The starting design was a 114-residue nanobody modelled against the strands and neighbouring loops of an archaeal Fe-S cluster protein.

Target sequence: MNSHDMYQEHVLDHFAHPRNKEHVKNANALASNVNPLCGDTIGIEIRVKEGVIKTIGFTGTGCAISQASASIITEFVKGKKISAVKRMTSDDVFDVIGVPVTNARKKCALLAFQTIRKALEGVV

Starting nanobody: QVQLVETGGGLVQPGGSLRLSCTASGFTVSDFFNTWYRQAPGKQRELVAVIYPEDGSTNYTDSVRGRFTISRDNTKNMVYLQMNSLKPEDTAVYYCNVNGGNSWGQGTQVTVSS

The predicted pose of the binder on its target:
Amino acid sequence: MNSHDMYQEHVLDHFAHPRNKEHVKNANALASNVNPLCGDTIGIEIRVKEGVIKTIGFTGTGCAISQASASIITEFVKGKKISAVKRMTSDDVFDVIGVPVTNARKKCALLAFQTIRKALEGVV
Amino acid sequence: QVQLVETGGGLVQPGGSLRLSCTASGFTVSDFFNTWYRQAPGKQRELVAVIYPEDGSTNYTDSVRGRFTISRDNTKNMVYLQMNSLKPEDTAVYYCNVNGGNSWGQGTQVTVSS
Repeated sequence: MNSHDMYQEHVLDHFAHPRNKEHVKNANALASNVNPLCGDTIGIEIRVKEGVIKTIGFTGTGCAISQASASIITEFVKGKKISAVKRMTSDDVFDVIGVPVTNARKKCALLAFQTIRKALEGVV
Repeated sequence: QVQLVETGGGLVQPGGSLRLSCTASGFTVSDFFNTWYRQAPGKQRELVAVIYPEDGSTNYTDSVRGRFTISRDNTKNMVYLQMNSLKPEDTAVYYCNVNGGNSWGQGTQVTVSS
């Protein structure tokens, strides 16, 4: 099994079995986005305590890459400091997702992360 | 450019009611999260209520559940917060927010005092 096949299995698993696809009780940071070109939607709900992401969830609809990315990224950032998440780059996100992302699919792959960052803008 | 204007605040006695309104321009409220936050003096801004796009389901912070109701009128592009059984601890500036982030209006003051 090569590394490409392992990454495809990871993405397919998160698409078929999304983690954190739920509303968050007592969330204190929220954001939503719509990609107008493809109609992908996402909502992000976070409970931050003492600068740490304690609970995170997502909702919405979209293509396989946007949904899998939402599942993967929300699982990855859970328990992290918001300062660390704010320092992440688009390349960090692509590395965490673990598959090559064409230029055409970069917006789908980044939708969840960009929405997480928007939600965290309101947190001091 | 998105503009948010909150109205309906005021002074009310404990046990009283107020209805807050949020006028939004520059986007369609039903496409996004619509939220109410509040900020008491010396405290962090906290989420109070959310109404979700499309299905109109709602959620609340525990301290207001059963007393406050968020709603939306899609034909008027407005969001509301009905506040019943008000307590002194509900005293705050209330802000509406759409789609999240750091775009805030001036807010509307709610004061609950005997």

Residues were numbered sequentially along each chain, without an antibody numbering scheme. In CDR1 of the nanobody, Phe33 lay across target Leu30, Ala31, Ser32, Gly43 and Glu45, with a backbone hydrogen bond to Ser32, while Phe32 touched target Val34. Framework Leu47 and CDR2 Val50 also covered target Leu30, and Tyr52 rested against target His23 and Glu45, hydrogen-bonding to the latter. In CDR3, Asn99 paired backbone to backbone with target Ser32, and Asn102 met target Glu121.

All structures and binding effects described here were calculated, and experiments would be needed to confirm them. Each design was made from, and compared with, the best so far, termed the parent sequence.

Design 1 combined F33D, T35S and G101V and was predicted to diminish binding. Thr35 and Gly101 had only grazed the target, whereas Phe33 had covered a largely nonpolar strand surface. No reliable pose emerged, plausibly because aspartate removed that cover and brought negative charge near target Glu45.

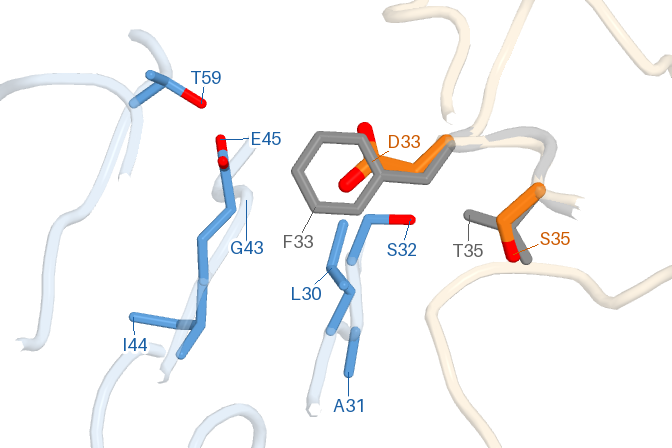
F33D and T35S overlaid on the parent pose near target Leu30, Ser32 and Glu45, with old side chains gray, new ones orange and target residues blue. In every panel, a dashed line is a polar contact in that particular model; only those that persist from model to model count as bonds in the text.

Y52I with G101T also diminished predicted binding, leaving the nanobody's placement uncertain. Isoleucine could not reproduce the hydrogen bond from Tyr52 to target Glu45, and branched threonine may have suited the CDR3 backbone less well than glycine.

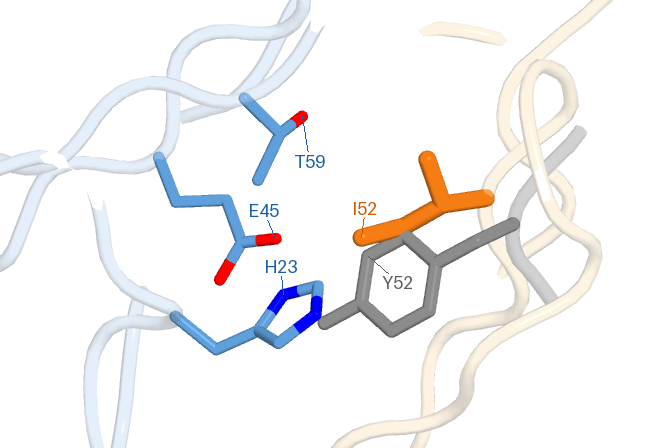
Y52I beside target His23, Glu45 and Thr59.

The CDR3 pair G100R and N102G was predicted to diminish binding. Gly100 had skimmed target Leu30, Ala31 and Lys118, so arginine may have added bulk and like charge near the lysine, while Gly102 had no side chain to meet target Glu121. The complex could not be modelled with confidence.

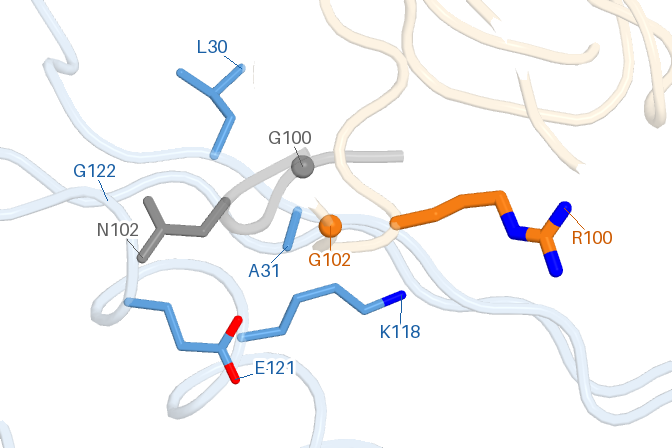
G100R and N102G overlaid on the parent pose near target Leu30, Lys118 and Glu121.

For F32A, G101L and N102D, the prediction was diminished binding, without a dependable pose. Alanine removed the ring that had touched target Val34, and aspartate risked repelling target Glu121, although neither effect could be separated from that of Leu101.

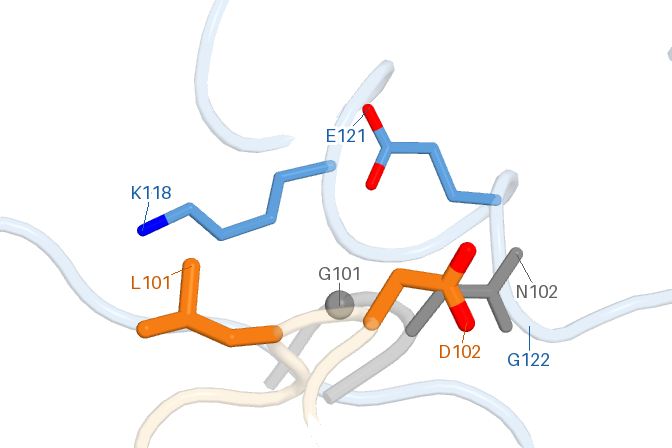
G101L and N102D overlaid on the parent pose near target Lys118, Glu121 and Gly122.

F33V and N99R together were expected to diminish binding, and no clear arrangement was found. Valine was probably too short to span the strands as Phe33 had, and arginine may have crowded the backbone pairing with target Ser32.

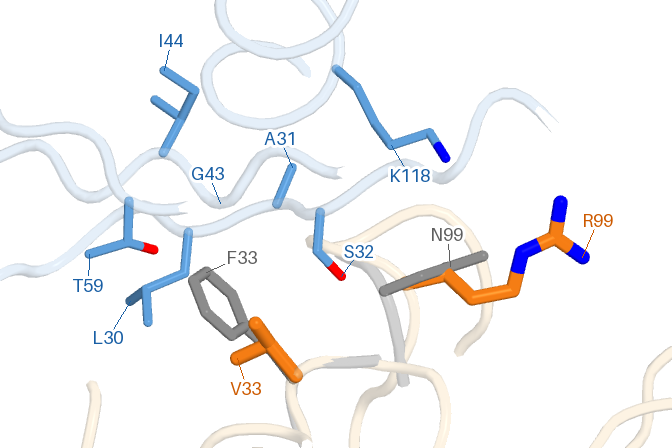
F33V and N99R overlaid on the parent pose near target Leu30, Ser32 and Lys118.

Design 6, carrying F33Q and G101Y, was predicted to diminish binding. Glutamine offered no flat face for target Leu30 and Gly43, and a ring at position 101 may have been too bulky beside target Lys118. Its orientation remained unresolved.

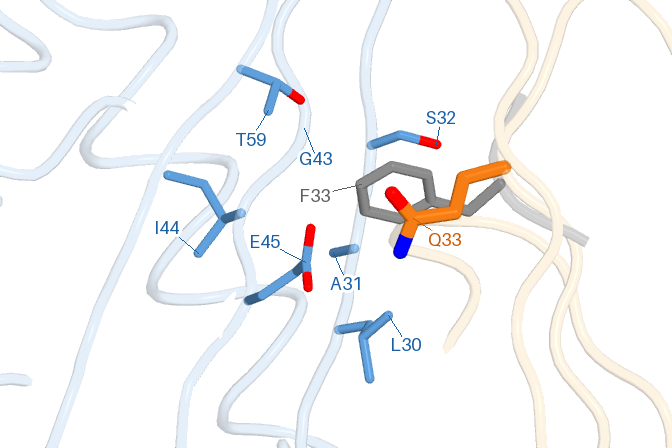
F33Q overlaid on the parent pose near target Leu30, Gly43 and Glu45.

With Y52E, N99F and N102D, computed binding diminished and no trustworthy pose was obtained. The new carboxylates replaced residues that had contacted target Glu45 and Glu121, suggesting repulsion, while Phe99 may have disturbed the pairing with target Ser32.

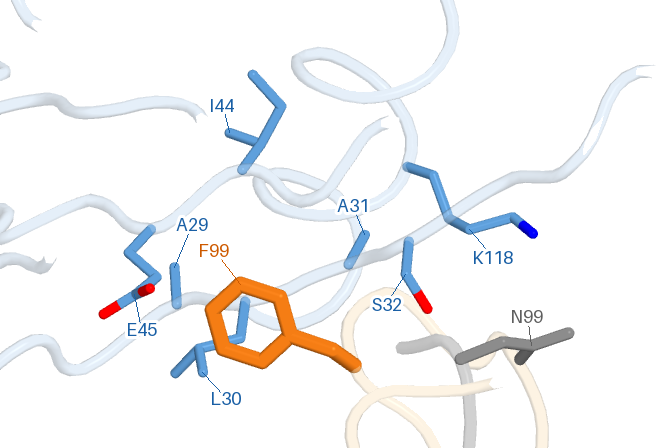
N99F overlaid on the parent pose near target Ala31, Ser32 and Lys118.

Design 8 introduced F32T and F33Y, which were predicted to boost binding. Tyr33 kept the ring's contacts across the strands and hydrogen-bonded to target Glu45, as its added hydroxyl allowed, although the old backbone bond to target Ser32 disappeared. Thr32 traded contact with target Val34 for a hydrogen bond to target Ser32. Elsewhere, Val50 left target Leu30 and Tyr52 left target Glu45. The new polar contacts apparently outweighed these losses, and this design became the parent sequence.

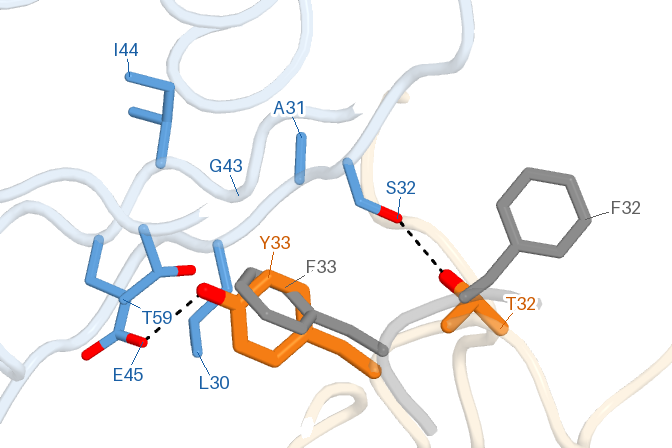
F32T and F33Y with target Leu30, Ser32, Gly43 and Glu45.

Y33F, E54Y and N99K were predicted to diminish binding sharply, and the model settled on no firm pose. In the parent sequence, Tyr33 had hydrogen-bonded to target Glu45, Glu54 to target His23, and Asn99 to target Ser32 and, through a backbone interaction, Lys118. Phenylalanine lacked the hydroxyl for the first of these, and the other changes probably disturbed the rest.

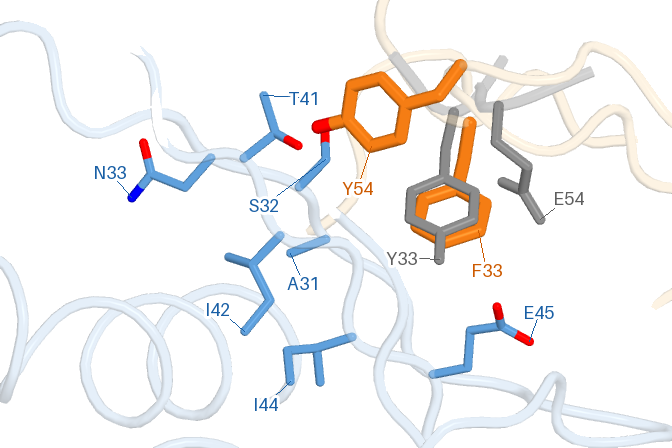
Y33F and E54Y with target Ser32, Ile44 and Glu45.

A large drop in predicted binding followed Y33V and N99Y. Valine gave up both the ring and the bond to target Glu45, while tyrosine may not have fitted where Asn99 had met target Ser32. The interface was left undefined.

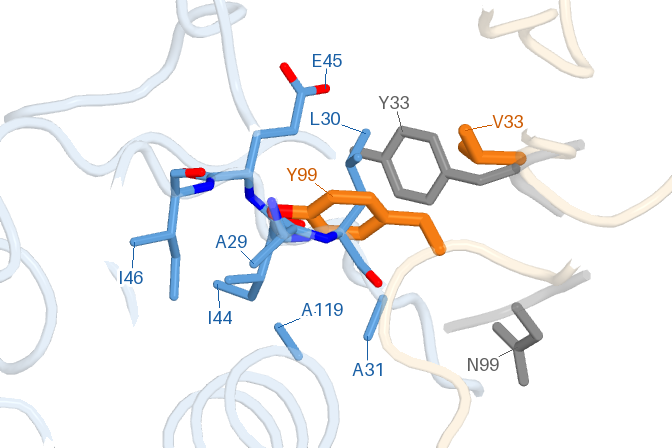
Y33V and N99Y overlaid on the parent pose near target Leu30, Ala31 and Glu45.

In CDR2, Y52T plus E54L greatly diminished computed binding. Both original residues had engaged target His23, which short threonine might not reach and to which a leucine side chain could not hydrogen-bond. No convincing pose remained.

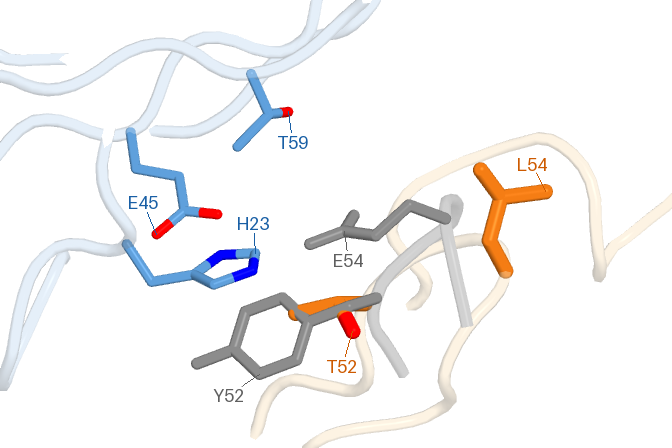
Y52T and E54L beside target His23, Glu45 and Thr59.

N99Y accompanied by G100S was predicted to diminish binding, with the docking again uncertain. Tyrosine plausibly disrupted the hydrogen bonds around Asn99, and serine may have restricted the loop where Gly100 had brushed target Leu30, Ala31 and Lys118.

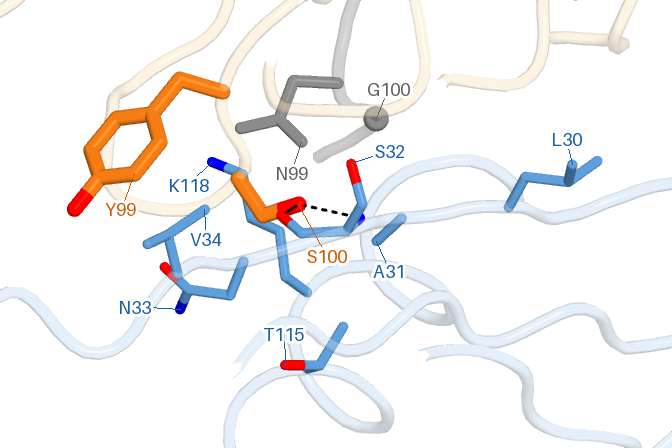
N99Y and G100S with target Ala31, Ser32 and Lys118.

Design 13 paired Y52L with N99Q and was expected to diminish binding substantially. Leucine replaced the ring against target His23, and glutamine kept the amide of Asn99 but extended it by one carbon, perhaps too far for target Ser32. No secure placement was found.

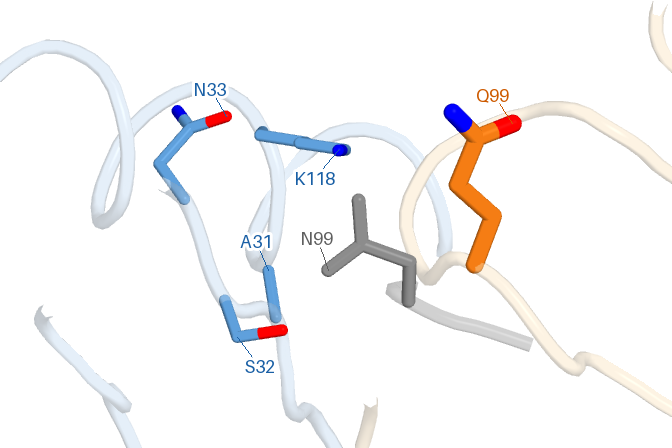
N99Q overlaid on the parent pose near target Ala31, Ser32 and Lys118.

Under Y33R and G101K, predicted binding diminished markedly and the pose became unreliable. Arginine could in principle pair with target Glu45, but probably covered the strands less well than tyrosine. Lys101 placed positive charge where glycine had formed a backbone hydrogen bond with target Lys118.

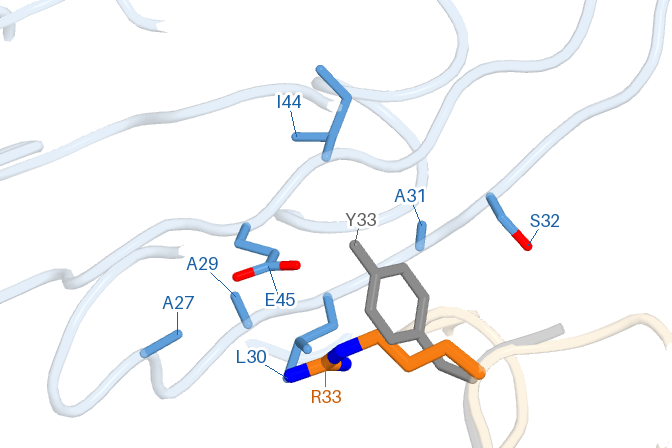
Y33R overlaid on the parent pose near target Leu30, Ser32 and Glu45.

Y52F and G101D were predicted to diminish binding severely, yielding no credible pose. Phenylalanine retained a ring for target His23, so the old contacts did not readily explain so large a loss. Aspartate may have strained the loop at target Lys118 or repelled nearby Glu121.

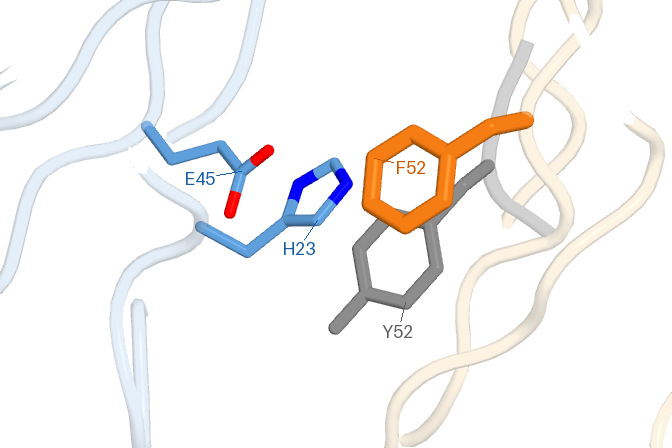
Y52F beside target His23 and Glu45.

The CDR2 changes Y52R, E54D and N59L were predicted to boost binding. Arg52 stayed against target His23 and formed a salt bridge with target Glu45, supplying a complementary charge that tyrosine lacked. The shorter Asp54 preserved the hydrogen bond to target His23, and Leu59 met target Ala27, where asparagine had made no lasting contact. Val50 returned to target Leu30, although Gly101 lost its backbone bond to target Lys118. All three changes passed into the parent sequence.

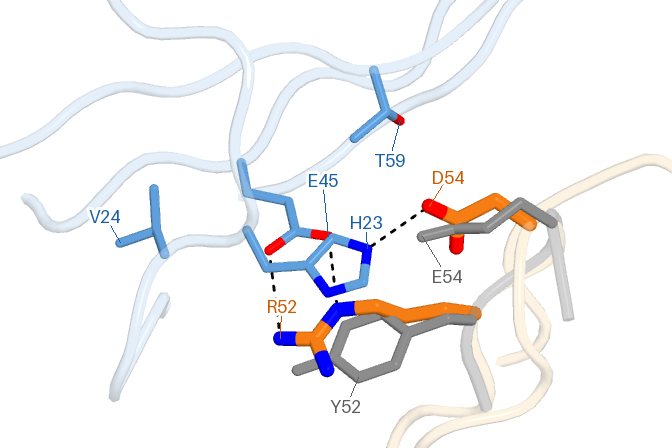
Y52R and E54D with target His23, Val24 and Glu45.

G101P with N102S also boosted predicted binding and was retained. Pro101 sat against target Glu121, which glycine had only grazed, whereas Ser102 gave up the asparagine's contact with that residue and Tyr33 drew away from target Ala31. The contacts alone did not explain the gain, but proline may have stiffened CDR3 in a suitable shape.

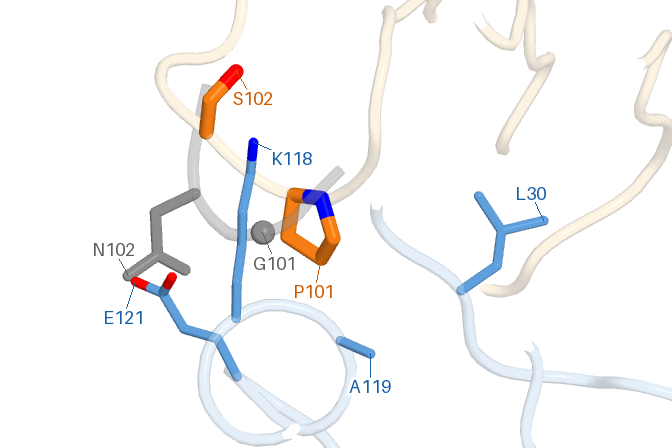
G101P and N102S with target Leu30, Lys118 and Glu121.

This design was the best overall, carrying F32T, F33Y, Y52R, E54D, N59L, G101P and N102S.

Final nanobody: QVQLVETGGGLVQPGGSLRLSCTASGFTVSDTYNTWYRQAPGKQRELVAVIRPDDGSTLYTDSVRGRFTISRDNTKNMVYLQMNSLKPEDTAVYYCNVNGPSSWGQGTQVTVSS

Its predicted binding was far stronger than that of the starting design, although the interface was modelled with only moderate confidence. Its framework also took part, with Gln44 against target Val124, Leu47 against target Asn28 and Leu30, and Arg65 hydrogen-bonded to target Asn26.

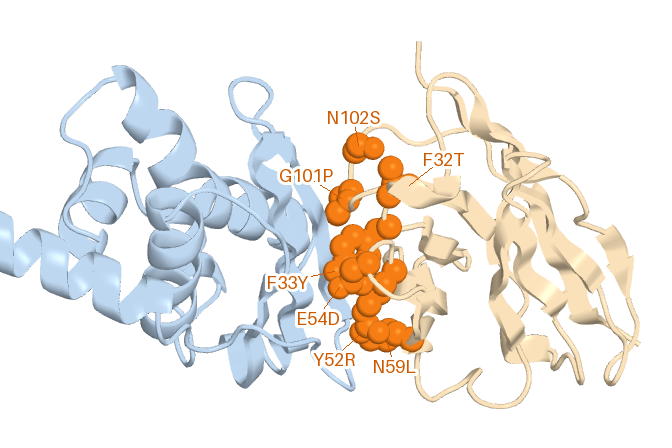
The final complex, with the target pale blue, the nanobody pale orange and side chains differing from the start shown as orange spheres.

Because changes were always made in groups, preferences at single positions remained inferences. The predictions favored an aromatic ring at nanobody position 33, preferably tyrosine, to cover the strands and hydrogen-bond to target Glu45, with Thr35, Leu47 and Val50 surrounding target Leu30. In CDR2 they favored arginine at 52 for target Glu45, a carboxylate at 54 for target His23 and leucine at 59 for target Ala27. In CDR3 they favored Asn99 against target Ser32, glycine at 100 and proline at 101, accompanied by Ser102. They disfavored designs with nonaromatic residues at 33, larger residues at 99 or 100, replacements other than proline for Gly101, or acidic side chains facing target Glu45 and Glu121.